# Design review: a minibinder for a putative tRNA methyltransferase

The target is a putative bacterial tRNA (cytidine(34)-2'-O)-methyltransferase.

Target sequence: MMNIVLYEPEIPANTGNIGRTCAATGTKLHLIEPLGFHLDEKSIKRAGMDYWKEVNVQRYMSFQDFLKKNDTAEIYMATTKAKYIYTEVSYHKDAYIMFGKESGGIPEELLVEYEEKCIRIPMLDNIRSLNLSNSVSIVLFEALRQQNFKNMKLEGKLHRLHWKD

Starting binder sequence: NPELEKFQFDLFQEVFEEMRKINQVILDLIDAGASEEAIQAAKDIYSELQDIMELIQDEDFISDLFKAVQ

Computed backbone of the complex, before any changes:
């Protein structure tokens, strides 16, 4: 089972979109507090996160609390500062892929501890970053591709017509 | 307005830091075997800080606050 870890996420819409992607892929979502938004039922409804009850989500009070509760986790860290692109890494079958807060990413103090596990999405020189939910989807689906999309529906059907073959 | 944007960013970071501190207080209370009432009081402070985060992100509120402290 894949795992997505959000370090101190700030924007509820991004976390909601990531939650939907996690639910669609059987991925567990891990939220490292503080969160810049409330996750109570009223706040979830206000943010338009109607899918949230379908999400397998766990909260942690700090990064150290996350490590304590996931002491065997193979952790990869997504950062524009990495020296490896996200396709150059072989993801563990139960990989934990961590993404940073929207305003500043993952603290460099954490990144240096995971130097060989840091990965980046290639971008043009004048672009600083992608939207957080887009970055998660890109890296998550590369990790899922390496598993040949195990247990996923691989073929679709048309509503009115049929594919020719 | 660059000055307003900096004011908002700095205040946002200050409130996030206080939220980290209160989360550590909650963990320390749990480890010490504190009462459920003491732990909940600390969690209520965390929730109040989240309310402040929402206010900081409100453009009208943060603009009015910036003017008030000039």
């Amino acid at each position: 089972m894949m795992n997505i870890v959000l370090y101190e996420p700030e924007i509820p819409a991004n976390t909601g979109n990531i939650g939907r992607t996690c639910a669609a892929t059987g991925t567990k979502l891990h939220l490292i507090e503080p969160l810049g938004f409330h996750l109570d039922e009223k706040s979830i409804k206000r943010a338009g996160m109607d899918y949230w009850k379908e999400v397998n989500v766990q909260r942690y009070m700090s990064f150290q609390d996350f490590l304590k509760k996931n002491d065997t986790a193979e952790i990869y860290m997504a950062t524009t500062k990495a020296k490896y692109i996200y396709t150059e890494v072989s993801y563990h079958k139960d990989a934990y892929i961590m993404f940073g807060k929207e305003s500043g990413g993952i603290p460099e103090e954490l990144l240096v501890e995971y130097e060989e596990k840091c990965i980046r999405i290639p971008m043009l020189d004048n672009i600083r970053s992608l939207n957080l939910s887009n970055s998660v989807s890109i890296v998550l689906f590369e990790a899922l591709r390496q598993q040949n999309f195990k247990n996923m529906k691989l073929e679709g059907k048309l509503h009115r017509l049929h594919w020719k073959d | 307005n660059p000055e307003l944007e900096k004011f908002q960013f700095d205040l946002f970071q200050e409130v996030f830091e206080e939220m980290r501190k209160i989360n550590q207080v909650i963990l320390d209370l749990i480890d010490a075997g504190a009462s459920e009432e003491a732990i909940q009081a600390a969690k209520d402070i965390y929730s109040e800080l989240q309310d402040i985060m929402e206010l900081i992100q409100d453009e009208d509120f943060i603009s009015d606050l910036f003017k008030a402290v000039q």

All structures and changes in binding described here are computed predictions, not measurements.

## 1. Phe16Arg

Phe16Arg, in the binder's first helix, is predicted to bind more tightly than the starting design. Phenylalanine lies against the target's Glu8, Glu10, Pro34, Leu35, Gly36 and Lys101. Arginine gives up Leu35 and Gly36, but forms salt bridges with Glu8 and Glu10 and a hydrogen bond to target Ser103. A polar side chain probably suits this partly acidic patch better than a nonpolar ring, despite the nearby positive charge of Lys101. The substitution is carried forward.

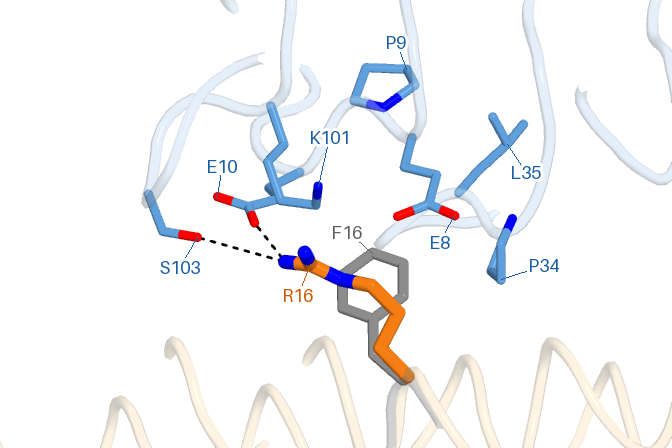
Phe16Arg, with the old side chain in gray, the new one in orange and target residues, including Glu8, Glu10 and Lys101, in blue. These views use one predicted model apiece and draw its polar contacts as dashes; the text goes by what most predictions agree on, which may be fewer bonds.

## 2. Gln57His

Gln57His, in the second helix, is predicted to bind more weakly than the best design so far. Glutamine hydrogen-bonds to the target backbone at Glu10 and Gly36, whereas histidine only grazes Glu10. Binder Phe12 and Arg16 also stop packing against Glu10, and binder Glu54 loses its hydrogen bond to the backbone of target His38. The rigid ring may be unable to reach the groups that the flexible amide does. Gln57 stays.

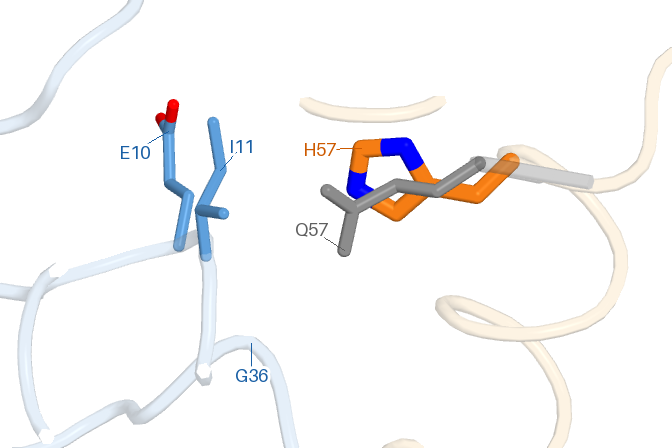
Gln57His beside target Glu10, Ile11 and Gly36.

## 3. Arg16Gln

With Arg16Gln in the first helix, predicted binding is about the same as for the best design so far. Arginine's salt bridges to target Glu8 and Glu10 give way to hydrogen bonds with Glu10 and Lys101, and binder Glu54 loses its bond to the backbone of target His38. Positive charge therefore seems dispensable here, perhaps because a neutral amide still makes polar contacts while escaping repulsion from Lys101. Arg16 is retained.

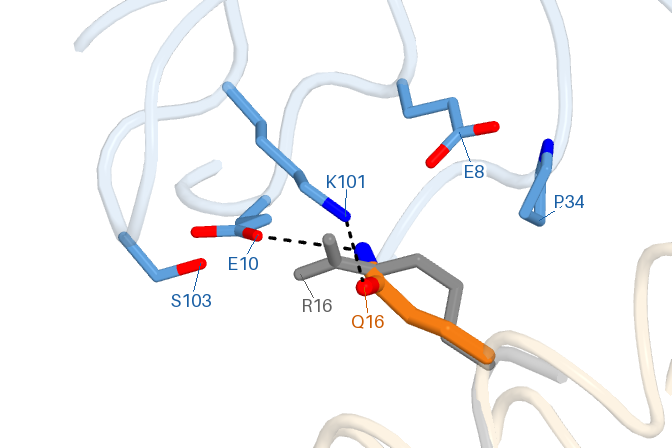
Arg16Gln among target Glu8, Glu10, Pro34, Lys101 and Ser103.

## 4. Gln13Tyr

The first-helix mutant Gln13Tyr is predicted to bind more weakly and is set aside. Glutamine makes a hydrogen bond to target Ser103, but tyrosine finds no lasting partner on the target. Binder Arg16 also loses its packing against target Glu10, so the larger ring appears to cost contacts without supplying any.

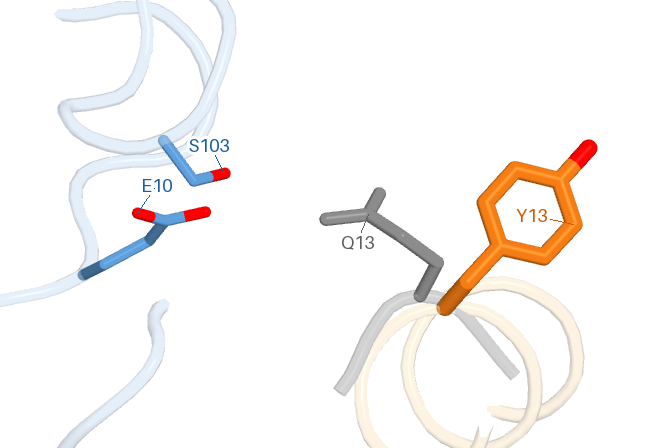
Gln13Tyr with target Glu10 and Ser103.

## 5. Met19Ala

Met19Ala shortens a first-helix side chain, and the mutant is predicted to bind more tightly. Alanine still touches target Pro34, as methionine does, so the changes in contact lie elsewhere. Binder Leu27 now meets target Asp65, and binder Tyr46 replaces binder Asn23 in hydrogen-bonding to target Glu33, while binder Arg16 loses its packing against target Glu10. The smaller residue may let the helices settle more comfortably around Pro34. This mutant becomes the best design so far.

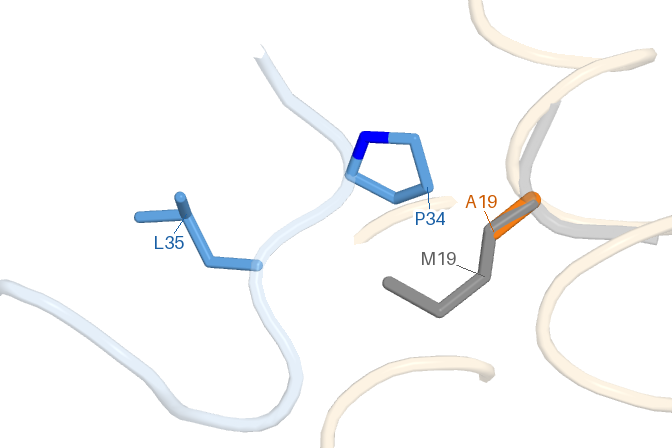
Met19Ala next to target Pro34 and Leu35.

## 6. Phe9Glu

Placing an acid early in the first helix with Phe9Glu gives a mutant predicted to bind more weakly. The phenyl ring rests against target Ser103, which glutamate hardly reaches. Lost packing is a plausible cause, and an added negative charge may also be unwelcome on the way into the target's acidic patch. Phe9 is kept.

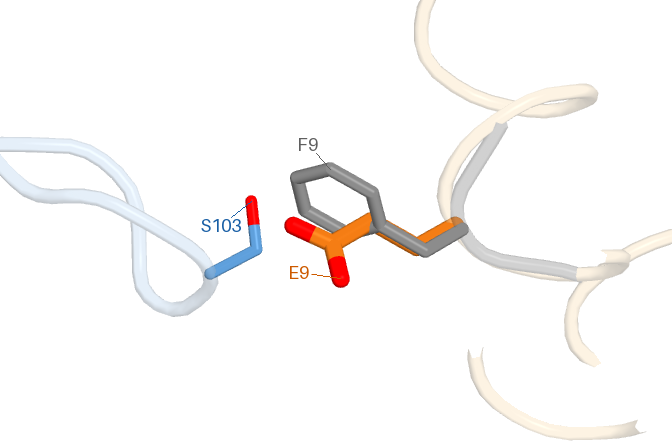
Phe9Glu with target Ser103.

## 7. Arg20Gln

Arg20Gln, in the first helix, is predicted to bind far more weakly than the best design so far. Both residues lie against target Pro34, but arginine's salt bridge to target Glu8 becomes a neutral hydrogen bond. The same exchange makes little difference at binder position 16, which suggests that charge matters much more at position 20, even with target Lys101 close by. Arg20 stays.

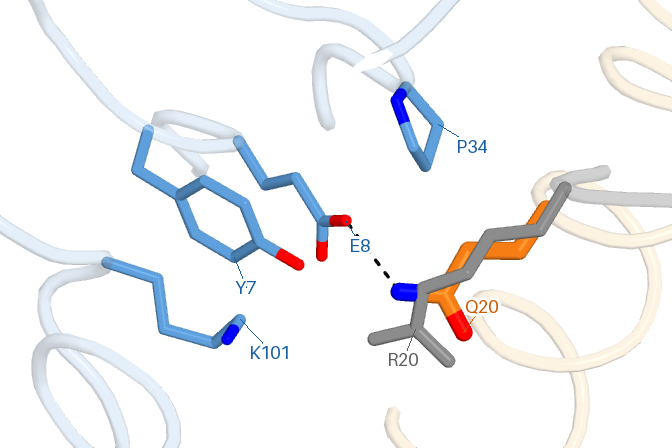
Arg20Gln near target Tyr7, Glu8, Pro34 and Lys101.

## 8. Tyr46Phe

Tyr46Phe removes a hydroxyl group from the binder's second helix, and the result is predicted to bind more weakly. Tyrosine sits against target Glu33 and Pro34 and hydrogen-bonds to Glu33 and the Leu35 backbone. Phenylalanine keeps only the Pro34 contact, and binder Leu27 parts from target Asp65. The hydroxyl probably helps fasten the ring to this loop, and tyrosine is retained.

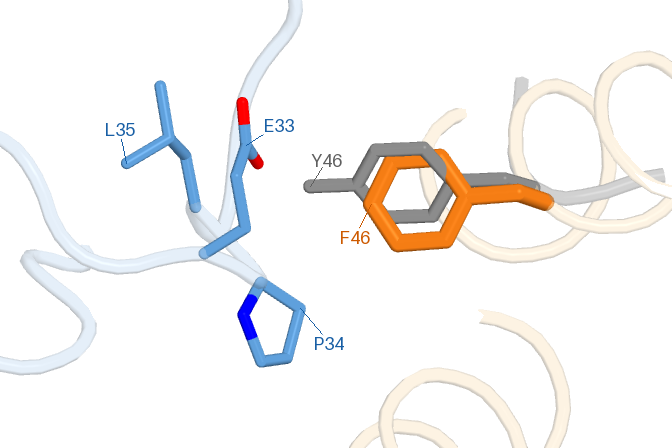
Tyr46Phe alongside target Glu33, Pro34 and Leu35.

## 9. Glu54Asp

The second-helix mutant Glu54Asp is predicted to bind far more weakly and is dropped. Glutamate leans on target Phe37 and hydrogen-bonds to the backbone of target His38. With aspartate, the binder cannot be placed reliably, so the new contacts are unknown. Because the charge is unchanged and the side chain is one carbon shorter, reach is the likely issue.

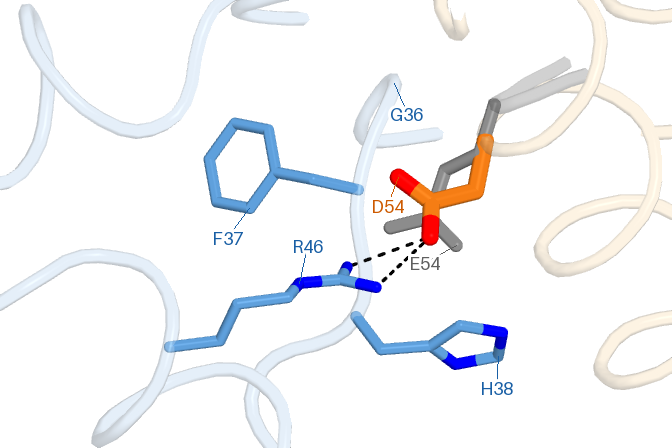
Glu54Asp with target Gly36, Phe37, His38 and Arg46.

## 10. Ser47Arg

Ser47Arg, also in the second helix, is predicted to bind more weakly. Serine uses its backbone to hydrogen-bond to target His38. Arginine instead lies against His38 and forms a salt bridge with target Asp40. These contacts look favorable and do not explain the result. Ser47 stays.

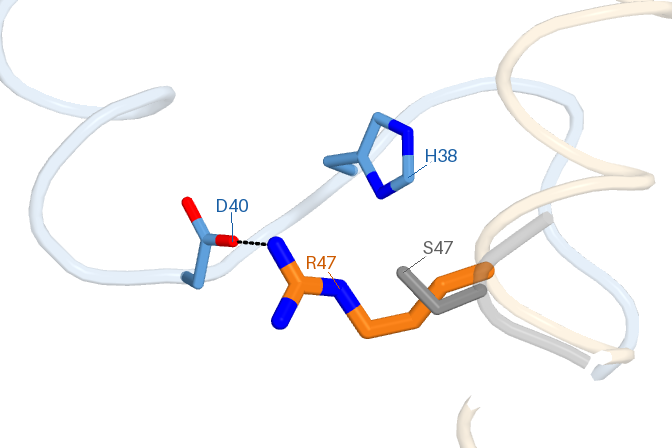
Ser47Arg beside target His38 and Asp40.

## 11. Glu54Thr

With Glu54Thr in the second helix, the binder is predicted to bind more weakly than the best design so far. Threonine only brushes target Gly36 and Phe37, and lacks glutamate's hydrogen bond to the His38 backbone. Like the aspartate result, this points to a need for length, although it leaves open why aspartate fares worse. Glu54 is kept.

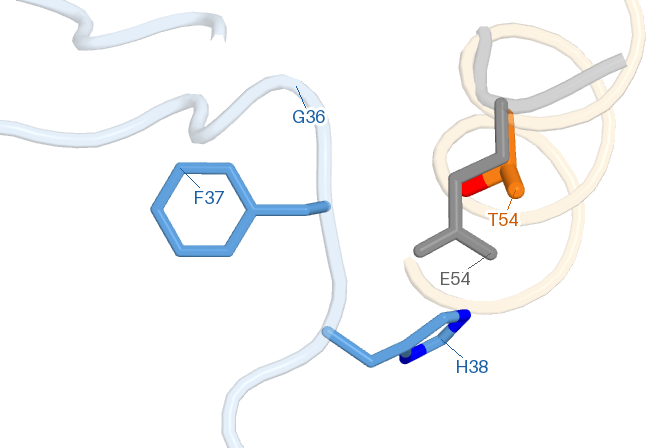
Glu54Thr near target Gly36, Phe37 and His38.

## 12. Arg20Tyr

Arg20Tyr puts an aromatic ring in the first helix, and the mutant is predicted to bind far more weakly. Tyrosine preserves the contact with target Pro34 but not the salt bridge to Glu8. Binder Gln13 gains a hydrogen bond to target Ser103 and binder Gln50 gains packing with target Phe37, while binder Arg16 and Leu27 lose touch with target Pro34 and Asp65, respectively. The missing salt bridge, shared with Arg20Gln, is the simplest explanation. Arginine remains.

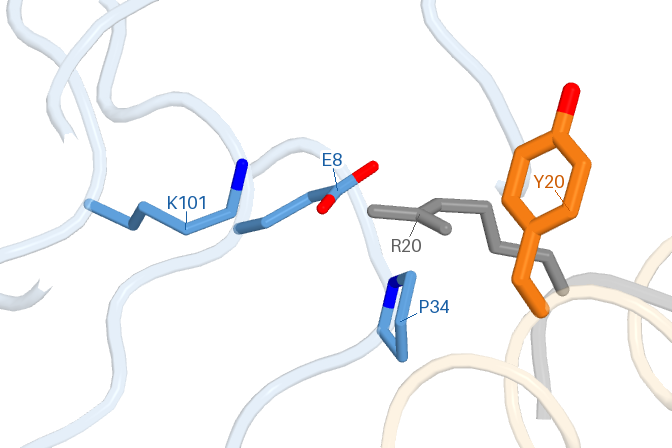
Arg20Tyr with target Glu8, Pro34 and Lys101.

## 13. Ile26Thr

Ile26Thr, late in the first helix, is predicted to bind more tightly. Both side chains touch target Met61, while the hydrogen bond to target Glu33 passes from binder Tyr46 back to binder Asn23. A smaller, more polar neighbor may help position Asn23 one helical turn away, though the contacts alone do not settle the cause. The substitution joins Phe16Arg/Met19Ala in the best design so far.

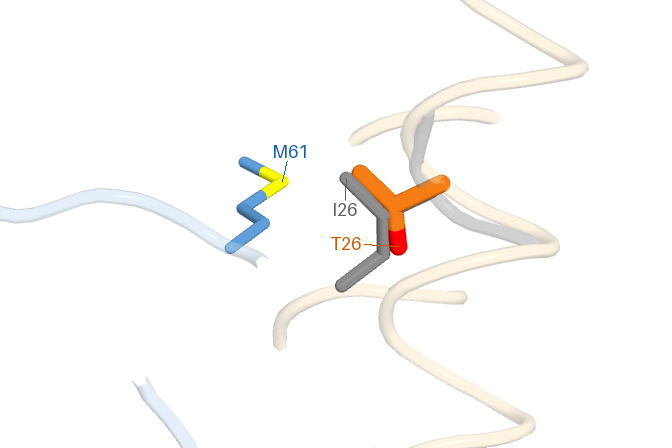
Ile26Thr next to target Met61.

## 14. Arg16Val

The first-helix mutant Arg16Val is predicted to bind far more weakly and is not kept. Arginine forms salt bridges with target Glu8 and Glu10 and lies along Pro34 and Lys101; the valine complex is too uncertain to interpret. Since glutamine serves about as well as arginine, valine probably falls short in length and hydrogen-bonding ability rather than charge.

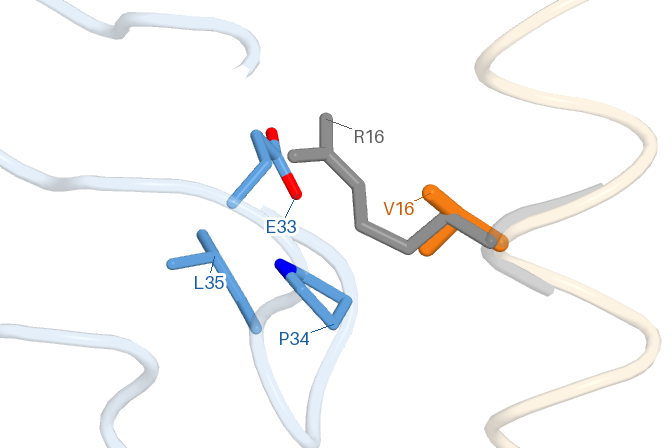
Arg16Val with target Glu33, Pro34 and Leu35, the previous binder superimposed on the new pose.

## 15. Asn23Tyr

With Asn23Tyr in the first helix, the design is predicted to bind far more weakly. Asparagine hydrogen-bonds to target Glu33 and to the backbone of Met61, and also nestles against Met61. No dependable arrangement emerges for the mutant. A bulky ring may simply not fit where the small amide links these target loops, and Asn23 stays.

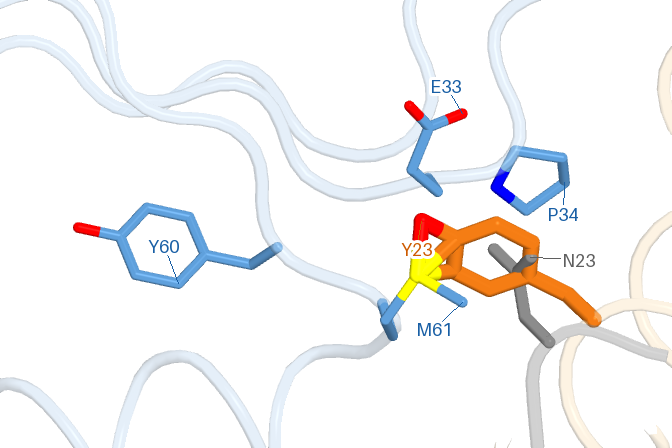
Asn23Tyr with target Glu33, Pro34, Tyr60 and Met61.

## 16. Met53Tyr

Met53Tyr, in the second helix, is predicted to bind more weakly than the best design so far. Either residue covers target Gly36, but with tyrosine, binder Phe12 loses its packing against target Glu10 and binder Gln57 its bond to that residue's backbone. The backbone hydrogen bond from binder Ser47 to target His38 also disappears. The stiffer, wider ring may prop the surfaces apart. Met53 is retained.

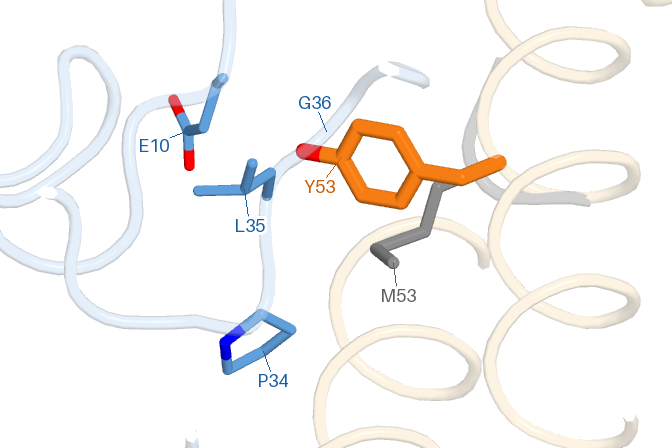
Met53Tyr among target Glu10, Pro34, Leu35 and Gly36.

## What this target wants from a binder

The best design overall is Phe16Arg/Met19Ala/Ile26Thr, which has a confidently modelled interface and is predicted to bind far more tightly than the start.

Final binder sequence: NPELEKFQFDLFQEVREEARKINQVTLDLIDAGASEEAIQAAKDIYSELQDIMELIQDEDFISDLFKAVQ

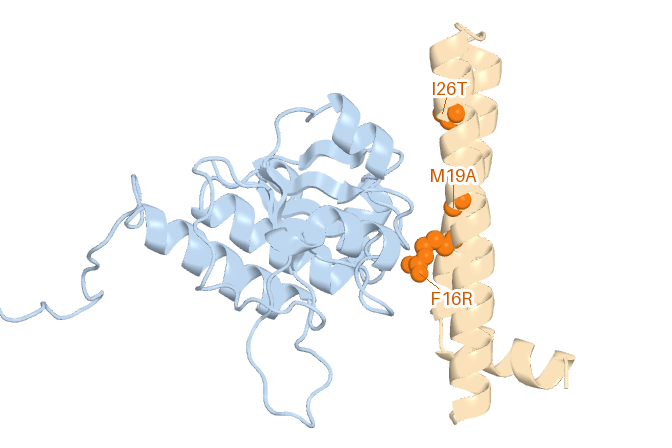
The final complex, with the target in pale blue, the binder in pale orange and the substituted side chains as orange spheres.

On the binder's first helix, the predictions favor long polar side chains facing target Glu8 and Glu10: arginine at position 20, and arginine or glutamine at 16. Farther along, they favor compact residues, with Ala19 against target Pro34, Asn23 between target Glu33 and Met61, and Thr26 beside Met61. Binder Phe9 and Gln13 outperform the alternatives tried, although neither makes a steady contact in the final complex.

On the second helix, they favor side chains that hydrogen-bond to the backbone of the target's loops: Tyr46, Glu54 and Gln57, with flexible Met53 over target Gly36. Binder Phe12, Leu27, Gln50 and Asp51 also contact the target, but their preferences are untested.

The predictions argue most strongly against removing the charge at binder position 20, or placing valine at 16, tyrosine at 23 or aspartate at 54. They also disfavor the rings tried at 13, 53 and 57, and arginine at 47 despite its new salt bridge.